# Nanobody replacements against an HTH deoR-type domain

A lone tryptophan stood out among the arginines of a mostly helical site on the target, an HTH deoR-type domain-containing protein. All structures and outcomes here came from computation, not from measurement.

Target sequence: MNENTPDAPTSAIERRDQLLQAMRQDGGAWDWVRARASYVVEPDPRTVRRDLEQLRKSGAIYRDRETGKYQAG

Starting nanobody: EVQLVESGGGVVQPGGSLRLSCAASGFTFSKYDMSWVRQAPGKGPEWVSWILYNGDYTFYADSVKGRFTISRDNSKNTLYLQMNSLRPEDTALYYCARDDYGSDDGDDDYSSQGTLVTVSS

In silico complex, binder last:
Amino acid sequence: MNENTPDAPTSAIERRDQLLQAMRQDGGAWDWVRARASYVVEPDPRTVRRDLEQLRKSGAIYRDRETGKYQAG
Amino acid sequence: EVQLVESGGGVVQPGGSLRLSCAASGFTFSKYDMSWVRQAPGKGPEWVSWILYNGDYTFYADSVKGRFTISRDNSKNTLYLQMNSLRPEDTALYYCARDDYGSDDGDDDYSSQGTLVTVSS
């Protein structure tokens, strides 16, 4: 079964939602390097790290304090 | 009080080099990613370079890649930008910024002063 690649996002909200959906679909632990590789258009690392932190602040993902990696709940 | 103080700017000819410094105080420098941002006359801010909190990763805008090198010395609370092969389009006011992704230290990620770089024949 072939899943469609999402279109490039047109807003920061859409971009972060696409990251969140990738994390939910694939599961596991995510560092910023893995997260960056999942974007349709790879942004600079600063944007990636901010996106992850914004998702954590909103409660959509959490950060494991021992590993520093993020997981979707 | 968070403070970021830039220095090292000046006037150079095209092809020349400058090294900018950013002295940080009022926060634990080694916990924060840092960036250089520039603003050319009549233009909005342009992100230039970024470095991870421990220095292990760096990233550059395409316009400066291969010519600029960001570095940090966490023992001296200092961020650096080595600028080589300077061009007139690099003329700008350069700022360092603390990238605050959600740190407990608040939202200050901007310098108030900057240091001017002018590249002119």
């Amino acid at each position: 079964m072939n899943e469609n690649t999402p279109d490039a996002p047109t807003s920061a909200i859409e971009r972060r939602d696409q990251l969140l959906q990738a994390m939910r679909q694939d599961g596991g632990a995510w560092d910023w390097v893995r997260a960056r590789a999942s974007y349709v258009v790879e942004p600079d690392p600063r944007t990636v790290r901010r996106d992850l932190e914004q998702l954590r602040k909103s409660g959509a993902i959490y950060r494991d304090r021992e590993t520093g990696k993020y997981q979707a709940g | 009080e968070v403070q970021l103080v830039e220095s090292g700017g000046g006037v150079v000819q095209p092809g020349g080099s400058l090294r900018l410094s950013c002295a940080a105080s009022g926060f634990t420098f080694s916990k924060y990613d840092m960036s250089w941002v520039r603003q050319a006359p009549g233009k909005g801010p342009e992100w230039v370079s970024w470095i991870l909190y421990n220095g292990d990763y760096t990233f550059y805008a395409d316009s400066v890649k291969g010519r600029f090198t960001i570095s940090r010395d966490n023992s001296k609370n200092t961020l650096y930008l080595q600028m080589n092969s300077l061009r007139p389009e690099d003329t700008a006011l350069y700022y360092c910024a603390r990238d605050d992704y959600g740190s407990d230290d608040g939202d200050d990620d901007y310098s108030s002063q900057g240091t001017l770089v002018t590249v002119s024949s």

Residues are numbered sequentially along each chain, without an antibody scheme. Each round made one replacement in the incumbent, the best design so far. The starting nanobody was the first incumbent, and it could not be placed reliably on the target.

## Round 1: F59->D

F59->D, on the strand leaving the binder's CDR2, was predicted to destabilize the complex. An aromatic ring gave way to a small acid, but neither design had a dependable pose to explain the loss. F59 stayed.

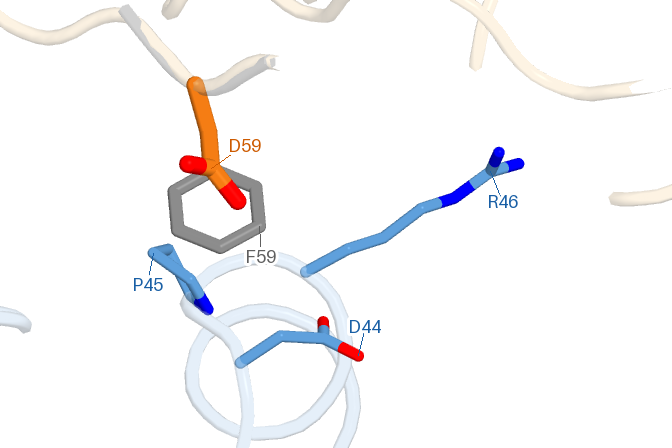
F59->D with target D44, P45 and R46, the old binder laid onto the new pose (old side chain gray, new orange, target residues blue). In every panel, a dashed line is a polar contact in that particular model; only those that persist from model to model count as bonds in the text.

## Round 2: D99->Y

With D99->Y at the base of CDR3, the nanobody was predicted to bind worse. Its placement was uncertain with either the acid or the bulky ring, so no contact accounted for the result. The incumbent stood.

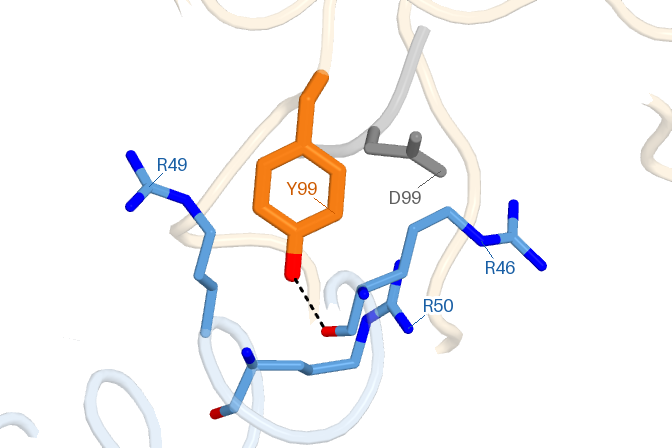
D99->Y beside target R46, R49 and R50.

## Round 3: S103->D

S103->D left predicted binding about the same. It added negative charge to an already acidic CDR3 without settling the pose, and it was not kept.

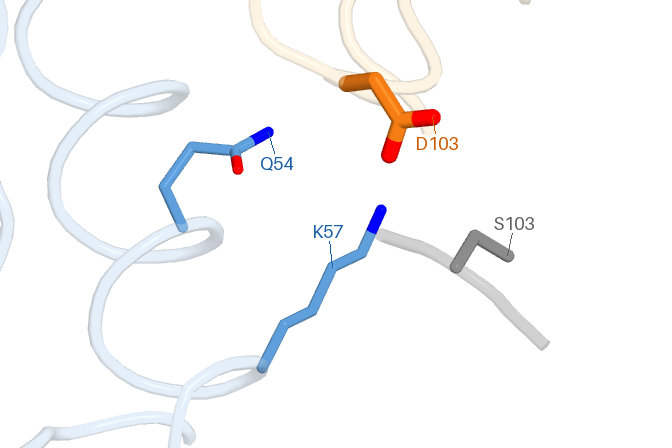
S103->D with target Q54 and K57, the old binder overlaid on the new pose.

## Round 4: L52->K

In CDR2, L52->K was predicted to destabilize the complex. Neither pose was trustworthy, though a positive charge in place of a hydrophobic side chain may have been a poor match for an arginine-rich target. Leucine remained.

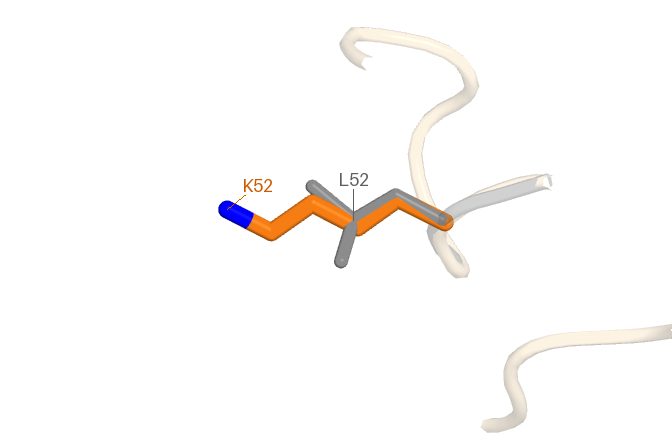
L52->K, the old binder laid onto the new pose, with no target residue near enough to draw.

## Round 5: G102->R

G102->R, within CDR3, made little difference to the predicted stability of the complex. Unlike the incumbent, the variant had a readable pose, with binder R102 resting against target E53 and making a backbone hydrogen bond to target K57. It also lay near target R63, whose like charge may have cancelled any gain. Glycine stayed.

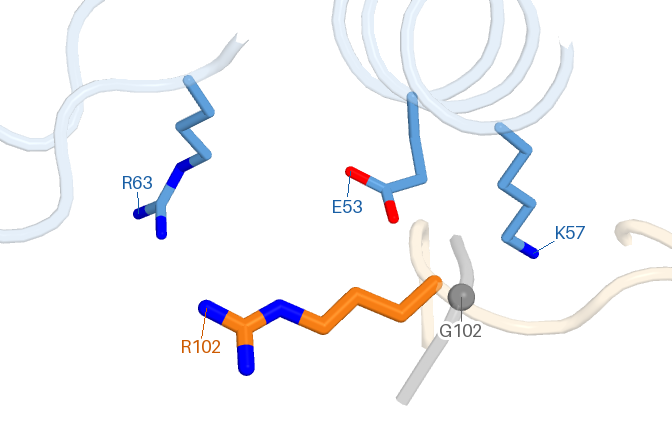
G102->R with target E53, K57 and R63.

## Round 6: D99->E

D99->E was predicted to stabilize the complex. Where the aspartate design had no settled placement, binder E99 lay against target R46 and formed a salt bridge with target R50. The charge was unchanged, so the extra methylene probably supplied useful reach. This variant became the incumbent.

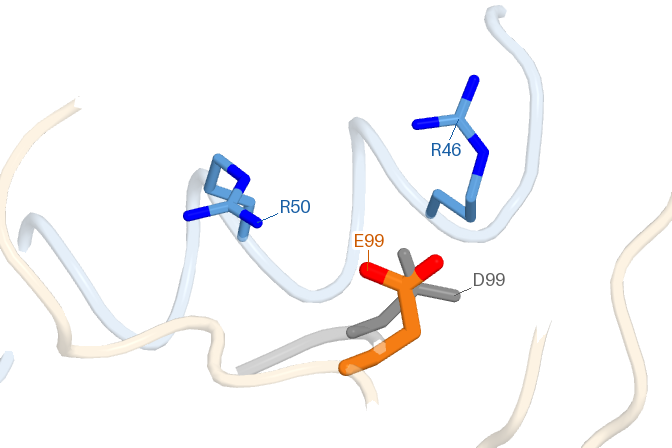
D99->E beside target R46 and R50.

## Round 7: Y101->R

The CDR3 variant Y101->R was predicted to bind worse. Binder Y101 had nestled among target R46, R49, R50 and E53, with a backbone hydrogen bond to target Q54. With arginine the pose became uncertain, plausibly because a ring suited to stacking on arginines had become a charge that repelled them. Y101 was retained.

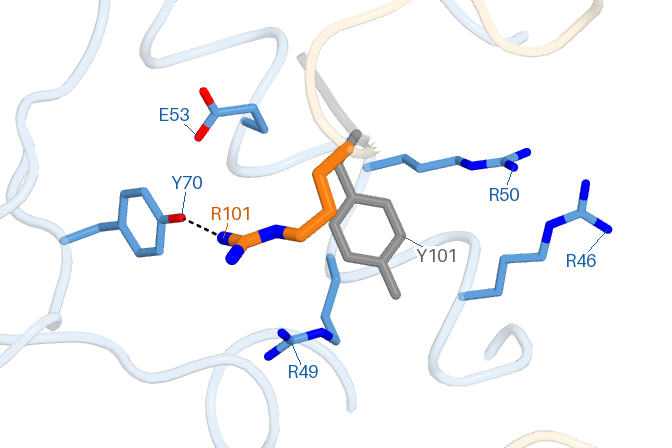
Y101->R with target R46, R49, R50, E53 and Y70.

## Round 8: G102->Y

G102->Y was predicted to destabilize the complex. The incumbent's glycine made a backbone hydrogen bond to target K57, whereas the variant could not be placed reliably. A large, rigid ring may have fitted this part of the loop poorly, and it was dropped.

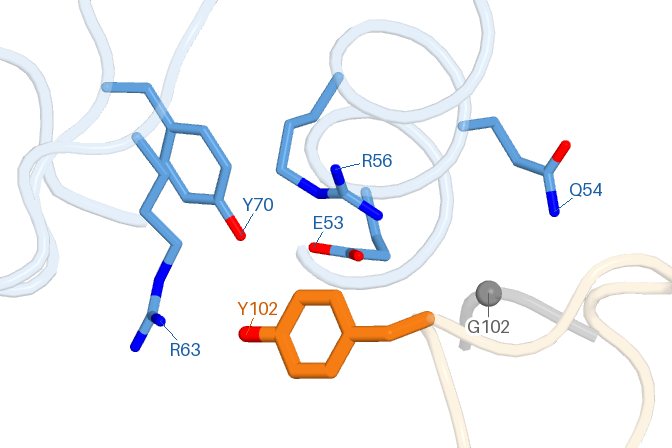
G102->Y laid onto the earlier design's pose, with target E53, Q54, R56, R63 and Y70.

## Round 9: D100->W

After D100->W in CDR3, the design was predicted to bind worse. Binder D100 had no consistent target contact, yet tryptophan left the pose unresolved. An indirect effect on loop shape or charge was possible. D100 stayed.

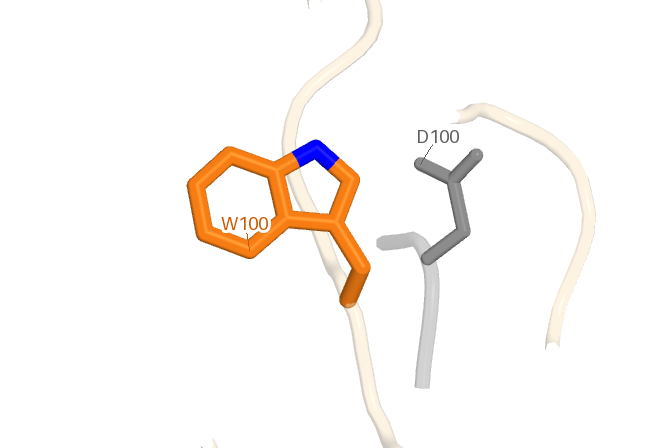
D100->W, with no target residue close enough to show.

## Round 10: G102->T

The G102->T variant was predicted to bind better. Threonine kept the backbone hydrogen bond to target K57 and added one to target Q54. A small polar residue, less flexible than glycine, may have steadied the loop against this helix. T102 joined E99 in the incumbent.

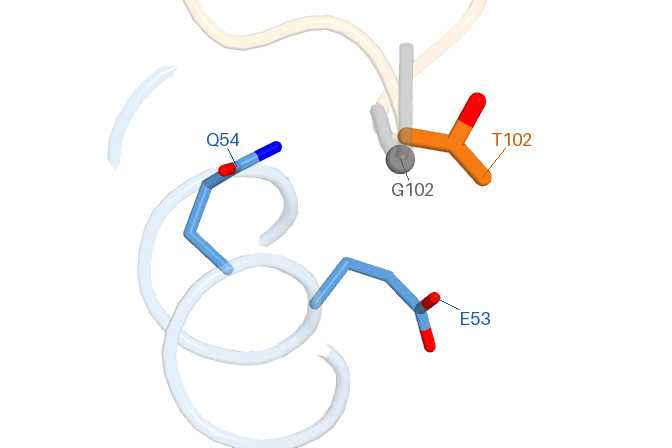
G102->T beside target E53 and Q54.

## Round 11: L52->Q

L52->Q was predicted to destabilize the complex severely. Binder L52 had leaned on target W32 and R49, and with glutamine no reliable pose remained. A polar amide was probably a poor substitute for leucine against the tryptophan ring. The replacement was discarded.

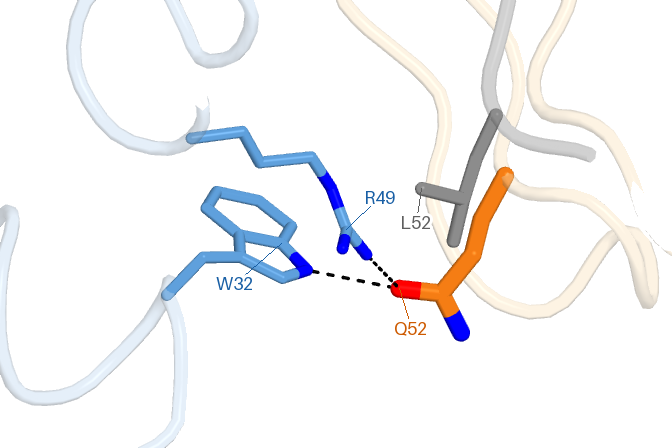
L52->Q with target W32 and R49.

## Round 12: W50->M

With W50->M at the start of CDR2, the nanobody was predicted to bind far worse. Binder W50 had spanned target W32, P45, R46 and R49, while the methionine variant had no dependable placement. A thin, flexible chain presumably could not cover the same surface as the flat indole. Tryptophan remained.

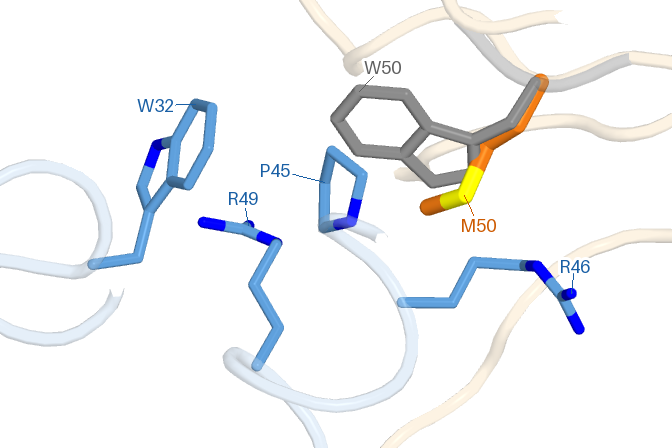
W50->M overlaid on the earlier design's pose, with target W32, P45, R46 and R49.

## Round 13: K31->S

K31->S, in CDR1, was predicted to stabilize the complex. Neither residue touched the target consistently, but elsewhere binder T102 gained packing against target E53. The benefit seemed indirect, perhaps from removing a positive charge from a binder facing a basic site. S31 was carried forward.

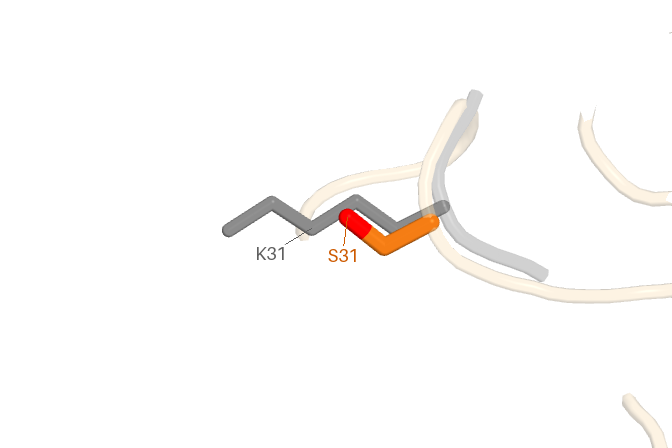
K31->S, with no target residue within drawing range.

## Round 14: L52->V

The L52->V variant was predicted to bind much worse. Leucine had sat against target W32 and R49, which the shorter valine only grazed. Together with the lysine and glutamine results, this suggested that the position needed both hydrophobicity and reach. The incumbent held.

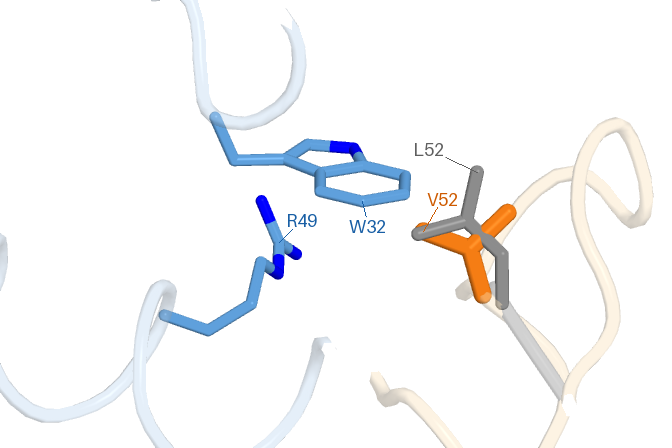
L52->V beside target W32 and R49.

## Round 15: Y57->I

Y57->I, also in CDR2, was predicted to destabilize the complex greatly. The tyrosine had covered target W32 and V33, and isoleucine left the pose in doubt. This nonpolar patch apparently suited a broad ring better than a branched aliphatic chain. Y57 was kept.

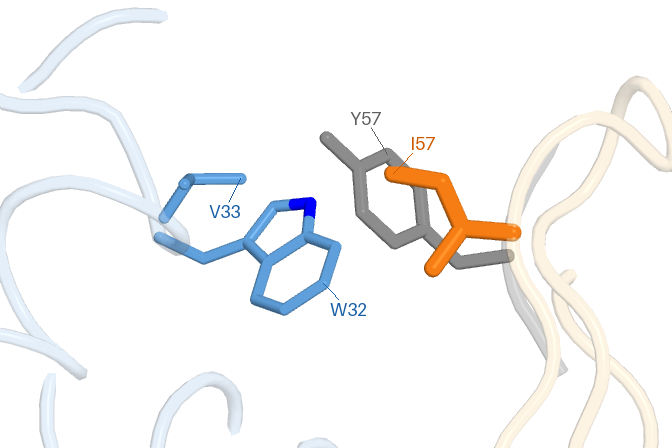
Y57->I with target W32 and V33.

## Round 16: D108->F

D108->F, late in CDR3, was predicted to stabilize the complex. The aspartate had made no lasting contact, whereas phenylalanine lay against target R46. The salt bridge from binder E99 also moved from target R50 to R46, and binder D100 gained a backbone hydrogen bond to target R50. Both the new packing and this rearrangement may have contributed. F108 entered the incumbent.

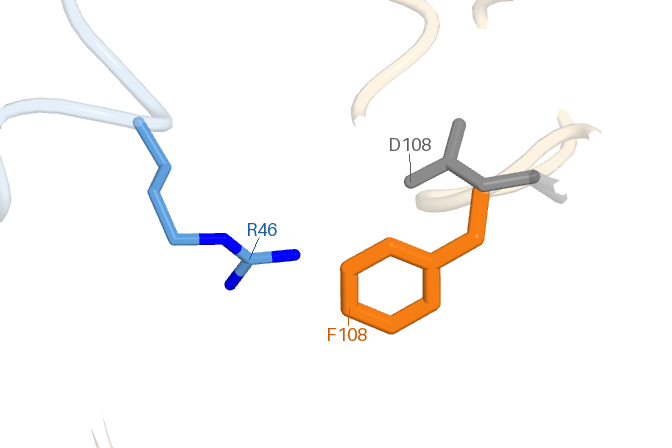
D108->F beside target R46.

## Round 17: E99->D

With the reversion E99->D, the design was predicted to bind far worse. Aspartate preserved both the packing and the salt bridge with target R46, so the visible losses lay elsewhere. Binder D33 no longer packed against target R49, nor binder Y101 against target R46, and binder D100 lost its backbone hydrogen bond to target R50. The shorter acid may have pulled the binder out of register to reach its partner. E99 stayed.

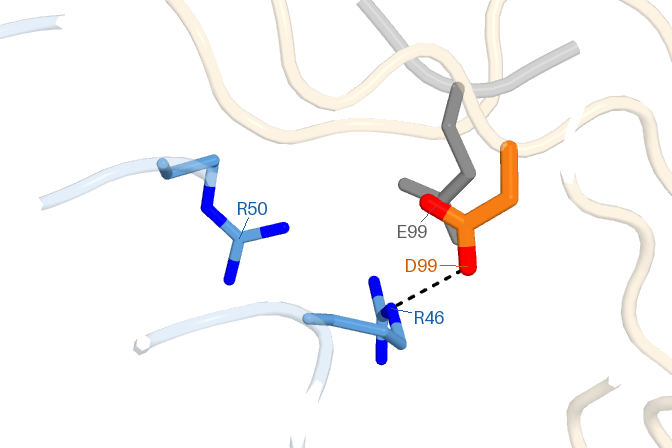
E99->D with target R46 and R50.

## Round 18: T102->S

T102->S left predicted binding essentially unchanged. Serine kept the backbone hydrogen bonds to target Q54 and K57 but lost the packing on target E53, suggesting that threonine's methyl group mattered little. The incumbent retained T102.

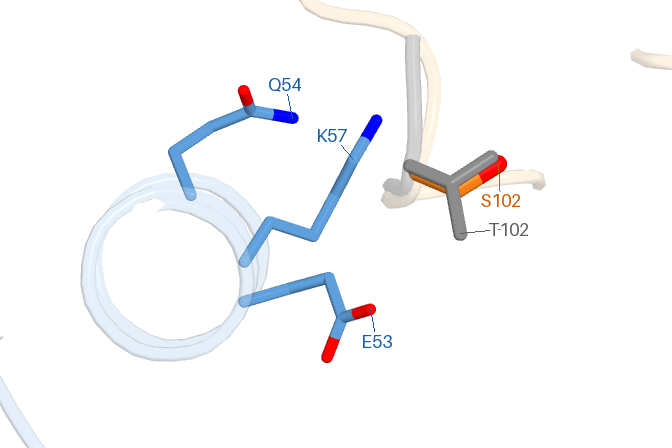
T102->S with target E53, Q54 and K57.

## The final design

The best design carried K31->S, D99->E, G102->T and D108->F. It was predicted to bind far better than the start, although its modelled interface was only moderately confident.

Final sequence: EVQLVESGGGVVQPGGSLRLSCAASGFTFSSYDMSWVRQAPGKGPEWVSWILYNGDYTFYADSVKGRFTISRDNSKNTLYLQMNSLRPEDTALYYCAREDYTSDDGDFDYSSQGTLVTVSS

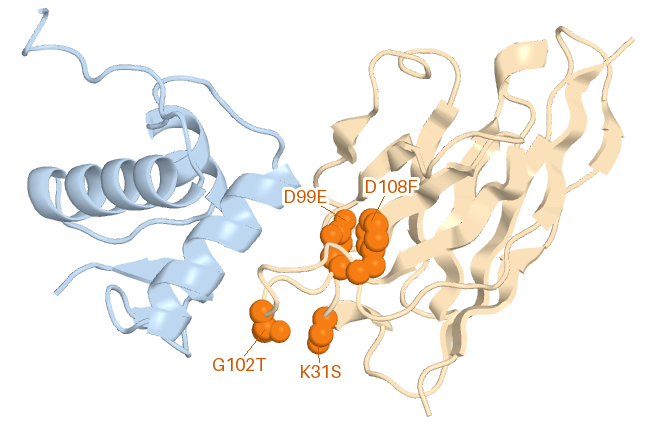
The whole final complex, with the target pale blue, the binder pale orange and the side chains that differ from the start as orange spheres.

## What this target wants from a binder

The predictions favored broad hydrophobic cover for target W32, supplied by binder W50, L52 and Y57, with rings at 50 and 57 and leucine's full length at 52. They also favored aromatic faces against the arginines, as binder W47, W50, Y101 and F108 all met target R46. Nearby, binder F59 rested on target D44 and P45.

Acids appeared to help when well placed. Glutamate was preferred to aspartate at binder position 99, where it paired with target R46. Binder D33 and D104 formed salt bridges with target R49 and R16 respectively, though neither was varied. At binder position 102, threonine or serine suited the backbone hydrogen bonds to target Q54 and K57, and at binder position 31 serine was preferred to lysine.

The predictions argued against removing the binder's rings at 50, 57, 59 or 101, making 52 shorter or polar, shortening the acid at 99, or placing bulky aromatics at 99, 100 or 102.